The binder covers a largely hydrophobic helix on a DUF7793 domain-containing protein from Flavobacterium, along with the loop leading into it and two positive side chains on a neighboring helix. It is a 63-residue minibinder with three helices.

Target sequence: MKDSSVKNDYIEFWLENGIMFSRFREGVEVDLERMKGVVRLREEISEGKNQYWLYDLSNVKNITKEARDYADQYGQNCLHAVAVLVNSHITKFIYNTYIKLKKPIMPFLVFTNKEKALAWLLEVKEQS

Starting binder: NEPTLLDLFDFGKENHPDEVREIKDKLDNSGLSEEEKYEYGPAFLARLRKLKAEADHAEEAAQ

In silico complex, binder last:
Amino acid sequence: MKDSSVKNDYIEFWLENGIMFSRFREGVEVDLERMKGVVRLREEISEGKNQYWLYDLSNVKNITKEARDYADQYGQNCLHAVAVLVNSHITKFIYNTYIKLKKPIMPFLVFTNKEKALAWLLEVKEQS
Amino acid sequence: NEPTLLDLFDFGKENHPDEVREIKDKLDNSGLSEEEKYEYGPAFLARLRKLKAEADHAEEAAQ
Repeated sequence: MKDSSVKNDYIEFWLENGIMFSRFREGVEVDLERMKGVVRLREEISEGKNQYWLYDLSNVKNITKEARDYADQYGQNCLHAVAVLVNSHITKFIYNTYIKLKKPIMPFLVFTNKEKALAWLLEVKEQS
Repeated sequence: NEPTLLDLFDFGKENHPDEVREIKDKLDNSGLSEEEKYEYGPAFLARLRKLKAEADHAEEAAQ
């Protein structure tokens, strides 16, 4: 059940049962300006509280380098944990290897299966 | 300043798109377990590093 929701013309965020979800419009390309919008909406719905985020990228066509760099710099506030959902195994491998090298300050993993991503977030939440 | 893994992946998609698509399709359609598919990752990464190094050397030789 959605508890609250914010959206713009390319992404919606909502809270449901203590988890923050997001969904992009199908086929969106995320450039720097759109990534700034993602961060602003995420901060808005979080209201200063840290969230467990299921970050669903399965509808995204591309994220530019500038957008990725912005998210790396500004993407860690208001978060307890992030599960990223992607749509290919090679993307999952590359991103998980990259994340392992970056050593993020919170639990952060990439999945190709939505149910496994959600289960992992709930496990992390239970153990905190 | 060394390229990140994401920069290498972008390089591969831009300069060797058929090869990247072939490995993506192979892994997504192979019938292998997720664990088995993940074991192909290091080989793909080594390939990207080799292709990038070859491109860099070719550019230097052309100068």

All structures and effects described here come from computation, not from experiment. Each candidate makes its substitutions in the binder, working from the best design so far.

### Candidate 1: K24A/P42Q

Lys24 in binder helix 2 rests against the target's Ser88 and Ile90, while Pro42 in helix 3 meets target Phe93. Of the two, the start and this variant, the variant is predicted to bind far better, so both substitutions carry forward. Ala24 only grazes Ile90, Gln42 keeps the Phe93 contact, and binder Leu27 and Asp28 gain contacts with target His89. Removing a proline may steady helix 3, though neither substitution is tested alone.

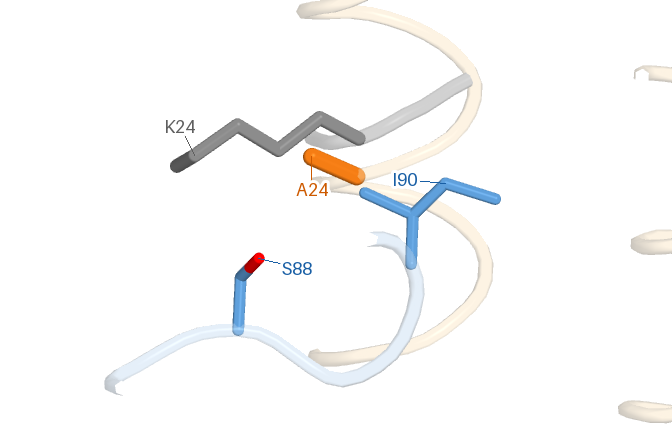
K24A beside target Ser88 and Ile90, with the old side chain gray, the new one orange and target residues blue. Throughout, dashed lines are the polar contacts of just the one model drawn; the discussion ignores those that don't recur across predictions.

### Candidate 2: I23V/L27E

Ile23 and Leu27 in binder helix 2 both touch target Ile90, and Leu27 also reaches His89. The predicted summary for I23V/L27E is a large setback. The variant cannot be placed reliably on the target. A charge beside Ile90 is a plausible cause, but shortening residue 23 may contribute.

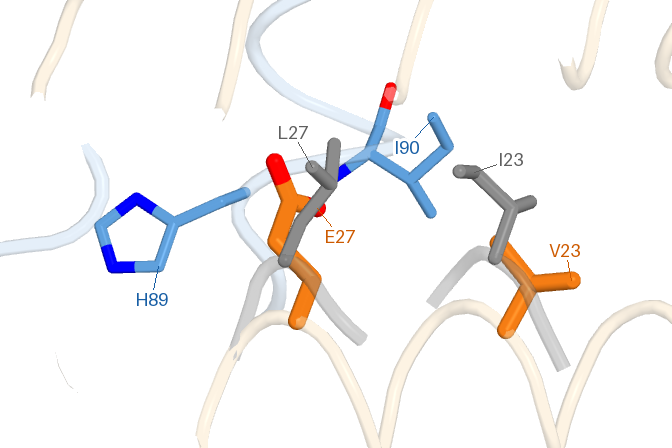
I23V and L27E near target His89 and Ile90.

### Candidate 3: T4I

Thr4, in the loop before binder helix 1, leans on target Tyr98. With T4I present, modelled binding appears greatly diminished. Ile4 makes no lasting contact, and binder Glu2 now meets target Tyr98 and Leu101. Threonine may cap the start of the helix, which isoleucine cannot do.

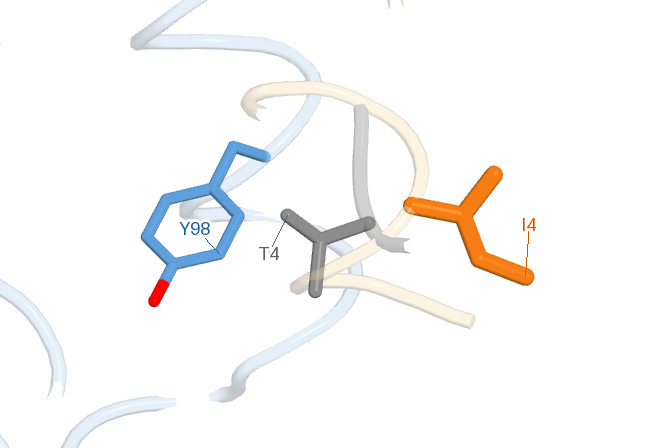
T4I near target Tyr98.

### Candidate 4: L27F

Binder Leu27 lies against target His89 and Ile90. Here's the takeaway for L27F: predicted binding holds about steady, and leucine stays. The ring keeps both contacts and adds target Phe93, but binder Asp28 and Lys37 lose some of their contacts with target Ser88 and His89. The gains and losses may cancel.

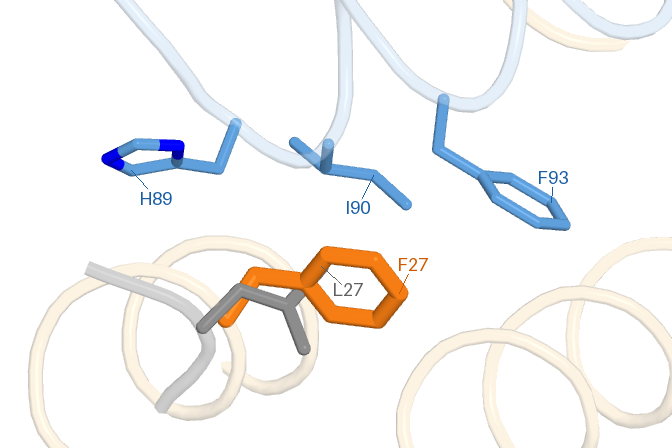
L27F with target His89, Ile90 and Phe93.

### Candidate 5: L5F/K37N

Leu5 in binder helix 1 touches target Thr97, Tyr98 and Leu101, and Lys37 in helix 3 hydrogen-bonds to target His89. Between this variant and the best design so far, the latter is predicted to be much the better binder. No dependable bound arrangement emerges. Phenylalanine may crowd the site, or asparagine may weaken helix 3.

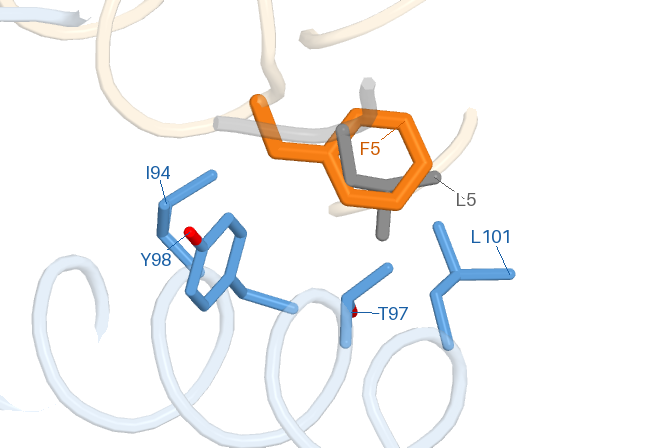
L5F with target Ile94, Thr97, Tyr98 and Leu101.

### Candidate 6: E19L

Glu19 in binder helix 2 has no consistent contact with the target. In summary, E19L is a large predicted setback. Leu19 makes no consistent contact either. Elsewhere, binder Phe9 loses target Thr91, binder Asp28 loses a hydrogen bond to target His89, and binder Ala24 settles against target Ile90. These small shifts don't explain so large a drop.

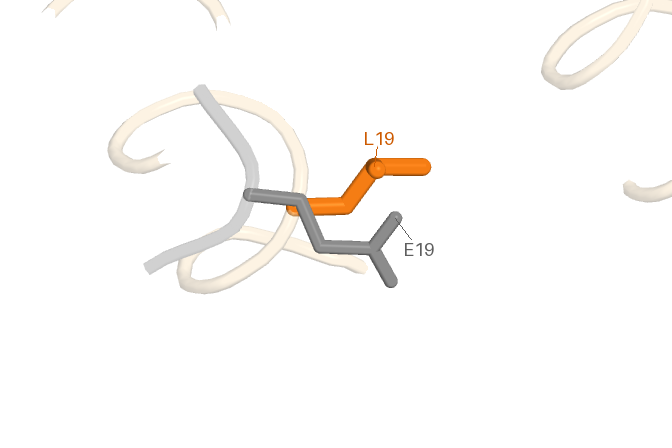
E19L, with no target residue close enough to draw.

### Candidate 7: T4L/I23F

Binder Thr4 and Ile23 touch target Tyr98 and Ile90, respectively. In the presence of T4L/I23F, computed binding appears sharply diminished. There is no trustworthy pose to inspect. Losing Thr4 could be enough, judging by T4I, although a ring at position 23 may also be too bulky.

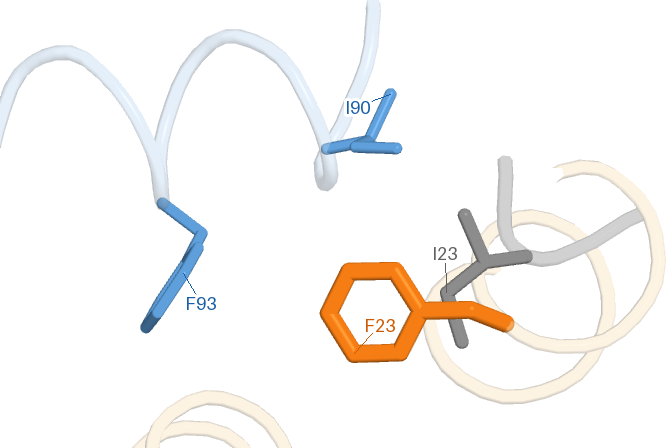
I23F beside target Ile90 and Phe93.

### Candidate 8: L5Q/D7N

Binder Leu5 covers target Thr97, Tyr98 and Leu101, while Asp7, also in helix 1, forms salt bridges with target Lys65 and Arg68. The takeaway for L5Q/D7N is that predicted binding deteriorates badly. The binder's placement becomes uncertain, perhaps because a hydrophobic contact and a complementary charge disappear together.

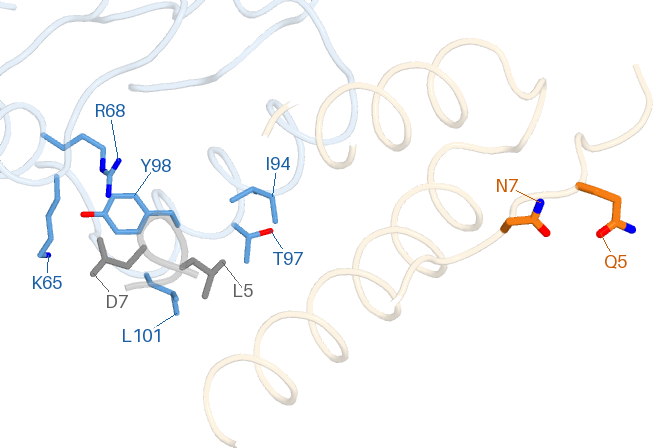
L5Q and D7N laid onto the earlier design's pose, near target Lys65, Arg68, Thr97, Tyr98 and Leu101.

### Candidate 9: A24K/Y38Q

Binder Ala24 just brushes target Ile90, and Tyr38 in helix 3 sits against target Phe93. Of the two designs, the variant is the better predicted binder, and it becomes the best design so far. The restored Lys24 again reaches target Ser88 and Ile90, and Gln38 keeps Phe93, though binder Asp28 loses a hydrogen bond to target His89. Lysine's longer chain may improve packing, but its share can't be separated from that of Gln38.

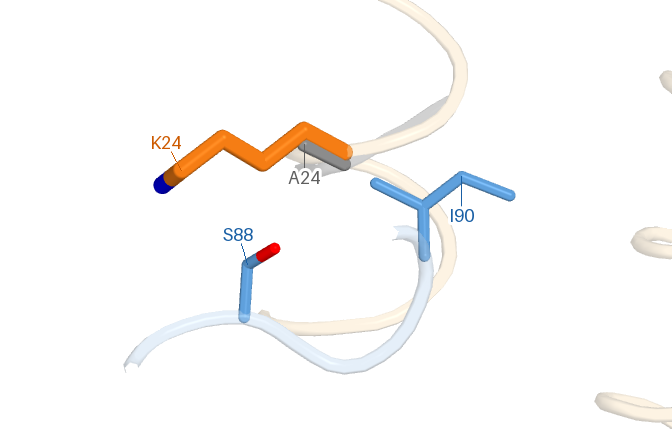
A24K beside target Ser88 and Ile90.

### Candidate 10: L5P

Leu5, at the start of binder helix 1, contacts target Thr97, Tyr98 and Leu101. Summary for L5P: a predicted improvement, and it is kept. Pro5 holds Thr97 and Tyr98, binder Thr4 takes over Leu101, and binder Leu6 gains target Ile94. Proline is often comfortable in a helix's first turn, and its rigidity may help position its neighbors.

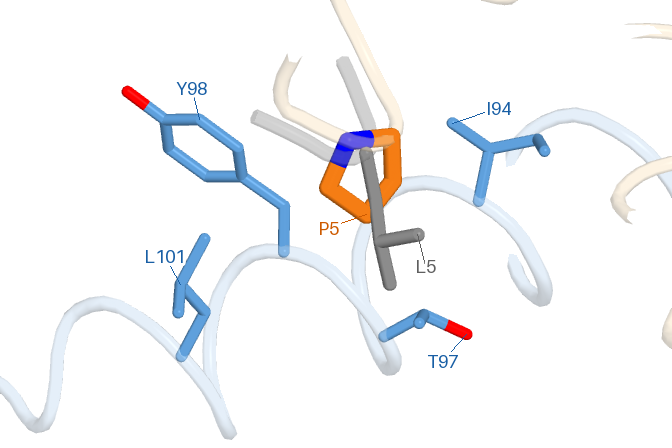
L5P with target Ile94, Thr97, Tyr98 and Leu101.

### Candidate 11: L6W/L27Q

Leu6 in binder helix 1 nestles among target Arg68, Ile94, Tyr95 and Tyr98, while binder Leu27 touches target His89 and Ile90. With L6W/L27Q, modelled binding appears diminished. Trp6 loses Ile94. Gln27 stays on Ile90 and hydrogen-bonds to its backbone, but loses His89. Poorer packing at either site probably outweighs the new bond.

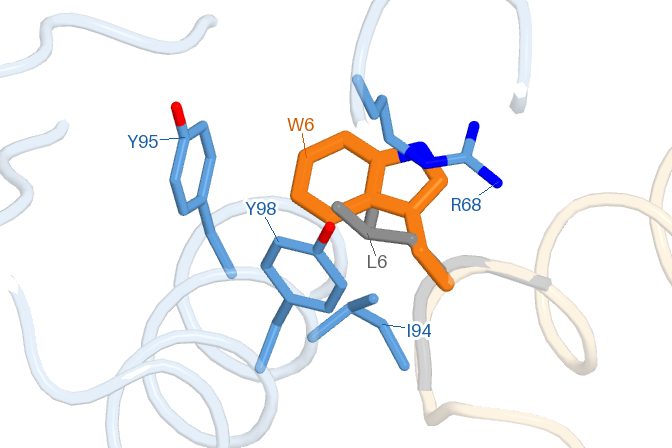
L6W among target Arg68, Ile94, Tyr95 and Tyr98.

### Candidate 12: K37I

Binder Lys37 lies along target His89 and hydrogen-bonds to it. Here's the takeaway for K37I: binding is expected to hold roughly steady, so lysine remains. Ile37 touches His89 without the hydrogen bond, suggesting that nonpolar contact can serve about as well here.

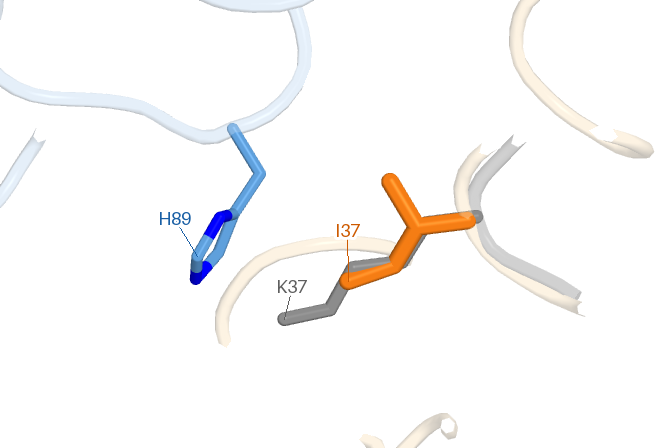
K37I next to target His89.

### Candidate 13: D7W

Binder Asp7 pairs with target Lys65 and Arg68. Compared with the D7W variant, the best design so far is predicted to bind far better. Trp7 still touches Lys65, but both salt bridges are gone. The lost charge is the likely reason, possibly compounded by bulk.

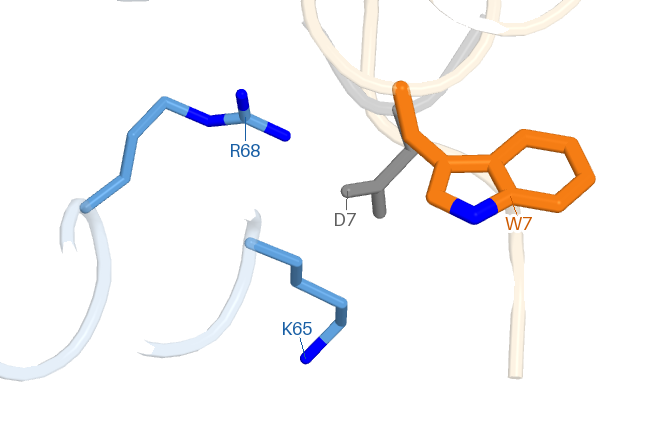
D7W beside target Lys65 and Arg68.

### Candidate 14: D7Q/Q38M

Binder Asp7 bridges the same two positive residues, and binder Gln38 touches target Phe93. In short, D7Q/Q38M is a predicted setback. Met38 keeps Phe93, while Gln7 touches Lys65 with no salt bridge. Charge loss again looks responsible, although a contribution from Met38 can't be excluded.

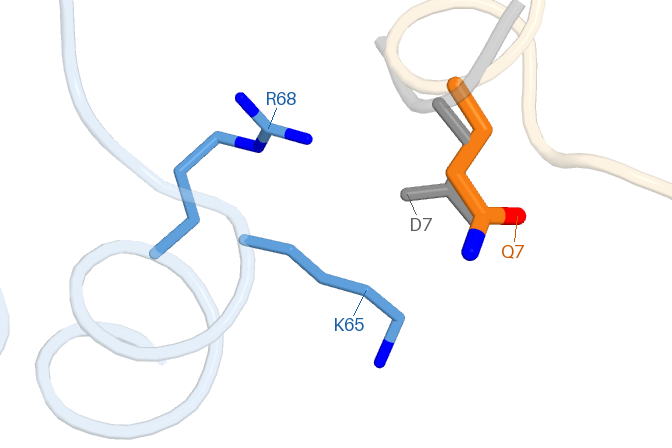
D7Q beside target Lys65 and Arg68.

### Candidate 15: F9V/D10Q

In binder helix 1, Phe9 spans target Ile90, Thr91 and Ile94, and Asp10 forms a salt bridge with target Arg68. In the presence of F9V/D10Q, predicted binding appears weaker. Val9 reaches only Ile94, and Gln10 replaces the salt bridge with a hydrogen bond. Either loss could account for the result.

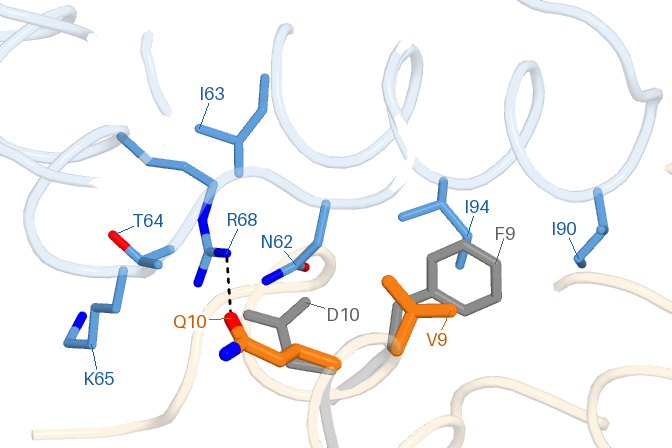
F9V and D10Q with nearby target residues, including Lys65, Arg68, Ile90 and Ile94.

### Candidate 16: F9I/Q42F

Binder Phe9 covers target Ile90, Thr91 and Ile94, while binder Gln42 meets target Phe93. The takeaway for F9I/Q42F is that computed binding deteriorates. Phe42 stays on Phe93, but Ile9 retains only Ile94. Binder Leu45 gains target Ile94 as binder Phe44 loses target Ile90. Like valine, isoleucine may lack the ring's reach, though neither is tested alone.

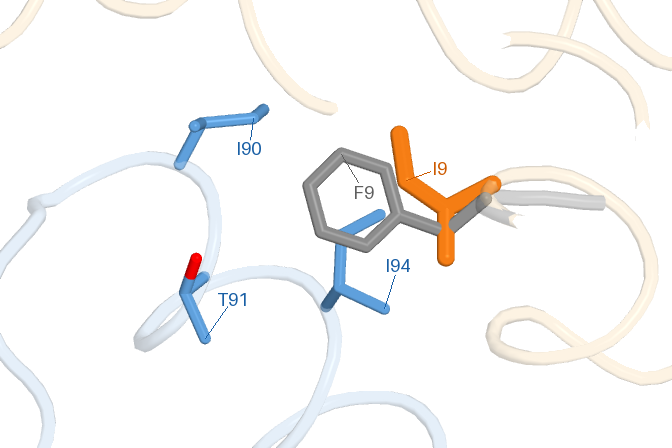
F9I with target Ile90, Thr91 and Ile94.

### The overall best design

Candidate 10 ranks highest. It differs from the start by L5P/Y38Q/P42Q and is predicted to bind far better, with a confidently modelled interface.

Its sequence: NEPTPLDLFDFGKENHPDEVREIKDKLDNSGLSEEEKQEYGQAFLARLRKLKAEADHAEEAAQ

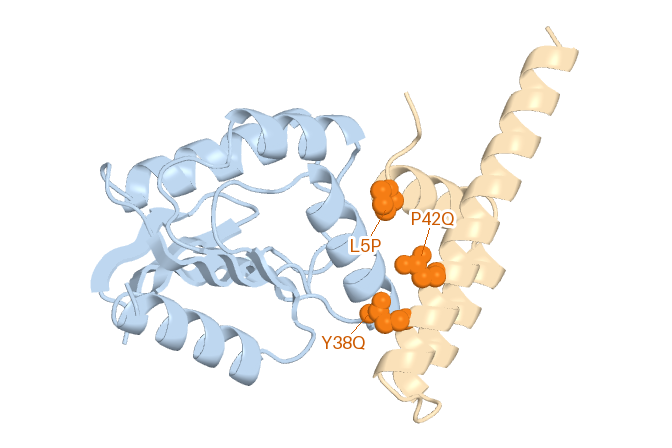
The final complex, with the target pale blue, the binder pale orange and the side chains changed by L5P/Y38Q/P42Q as orange spheres.

The predictions favor a binder whose first helix offers both charge and hydrophobic packing. That means an acidic residue at position 7, and probably at 10, facing the target's Lys65/Arg68 pair, with leucine at 6 and phenylalanine at 9 around target Ile94. This helix does best beginning with Thr4 and Pro5.

Around target His89 and Ile90, the favored binder has hydrophobic residues at 23 and 27, with leucine or phenylalanine serving at 27 and lysine or isoleucine at 37. Glutamines at 38 and 42 suit target Phe93, although each arrived with a second substitution.

The predictions argue against removing the charge from binder Asp7 or replacing Thr4 or Glu19 with a greasy side chain. On the less direct evidence of paired substitutions, they also discourage shrinking Phe9, enlarging Leu6 or making position 27 polar.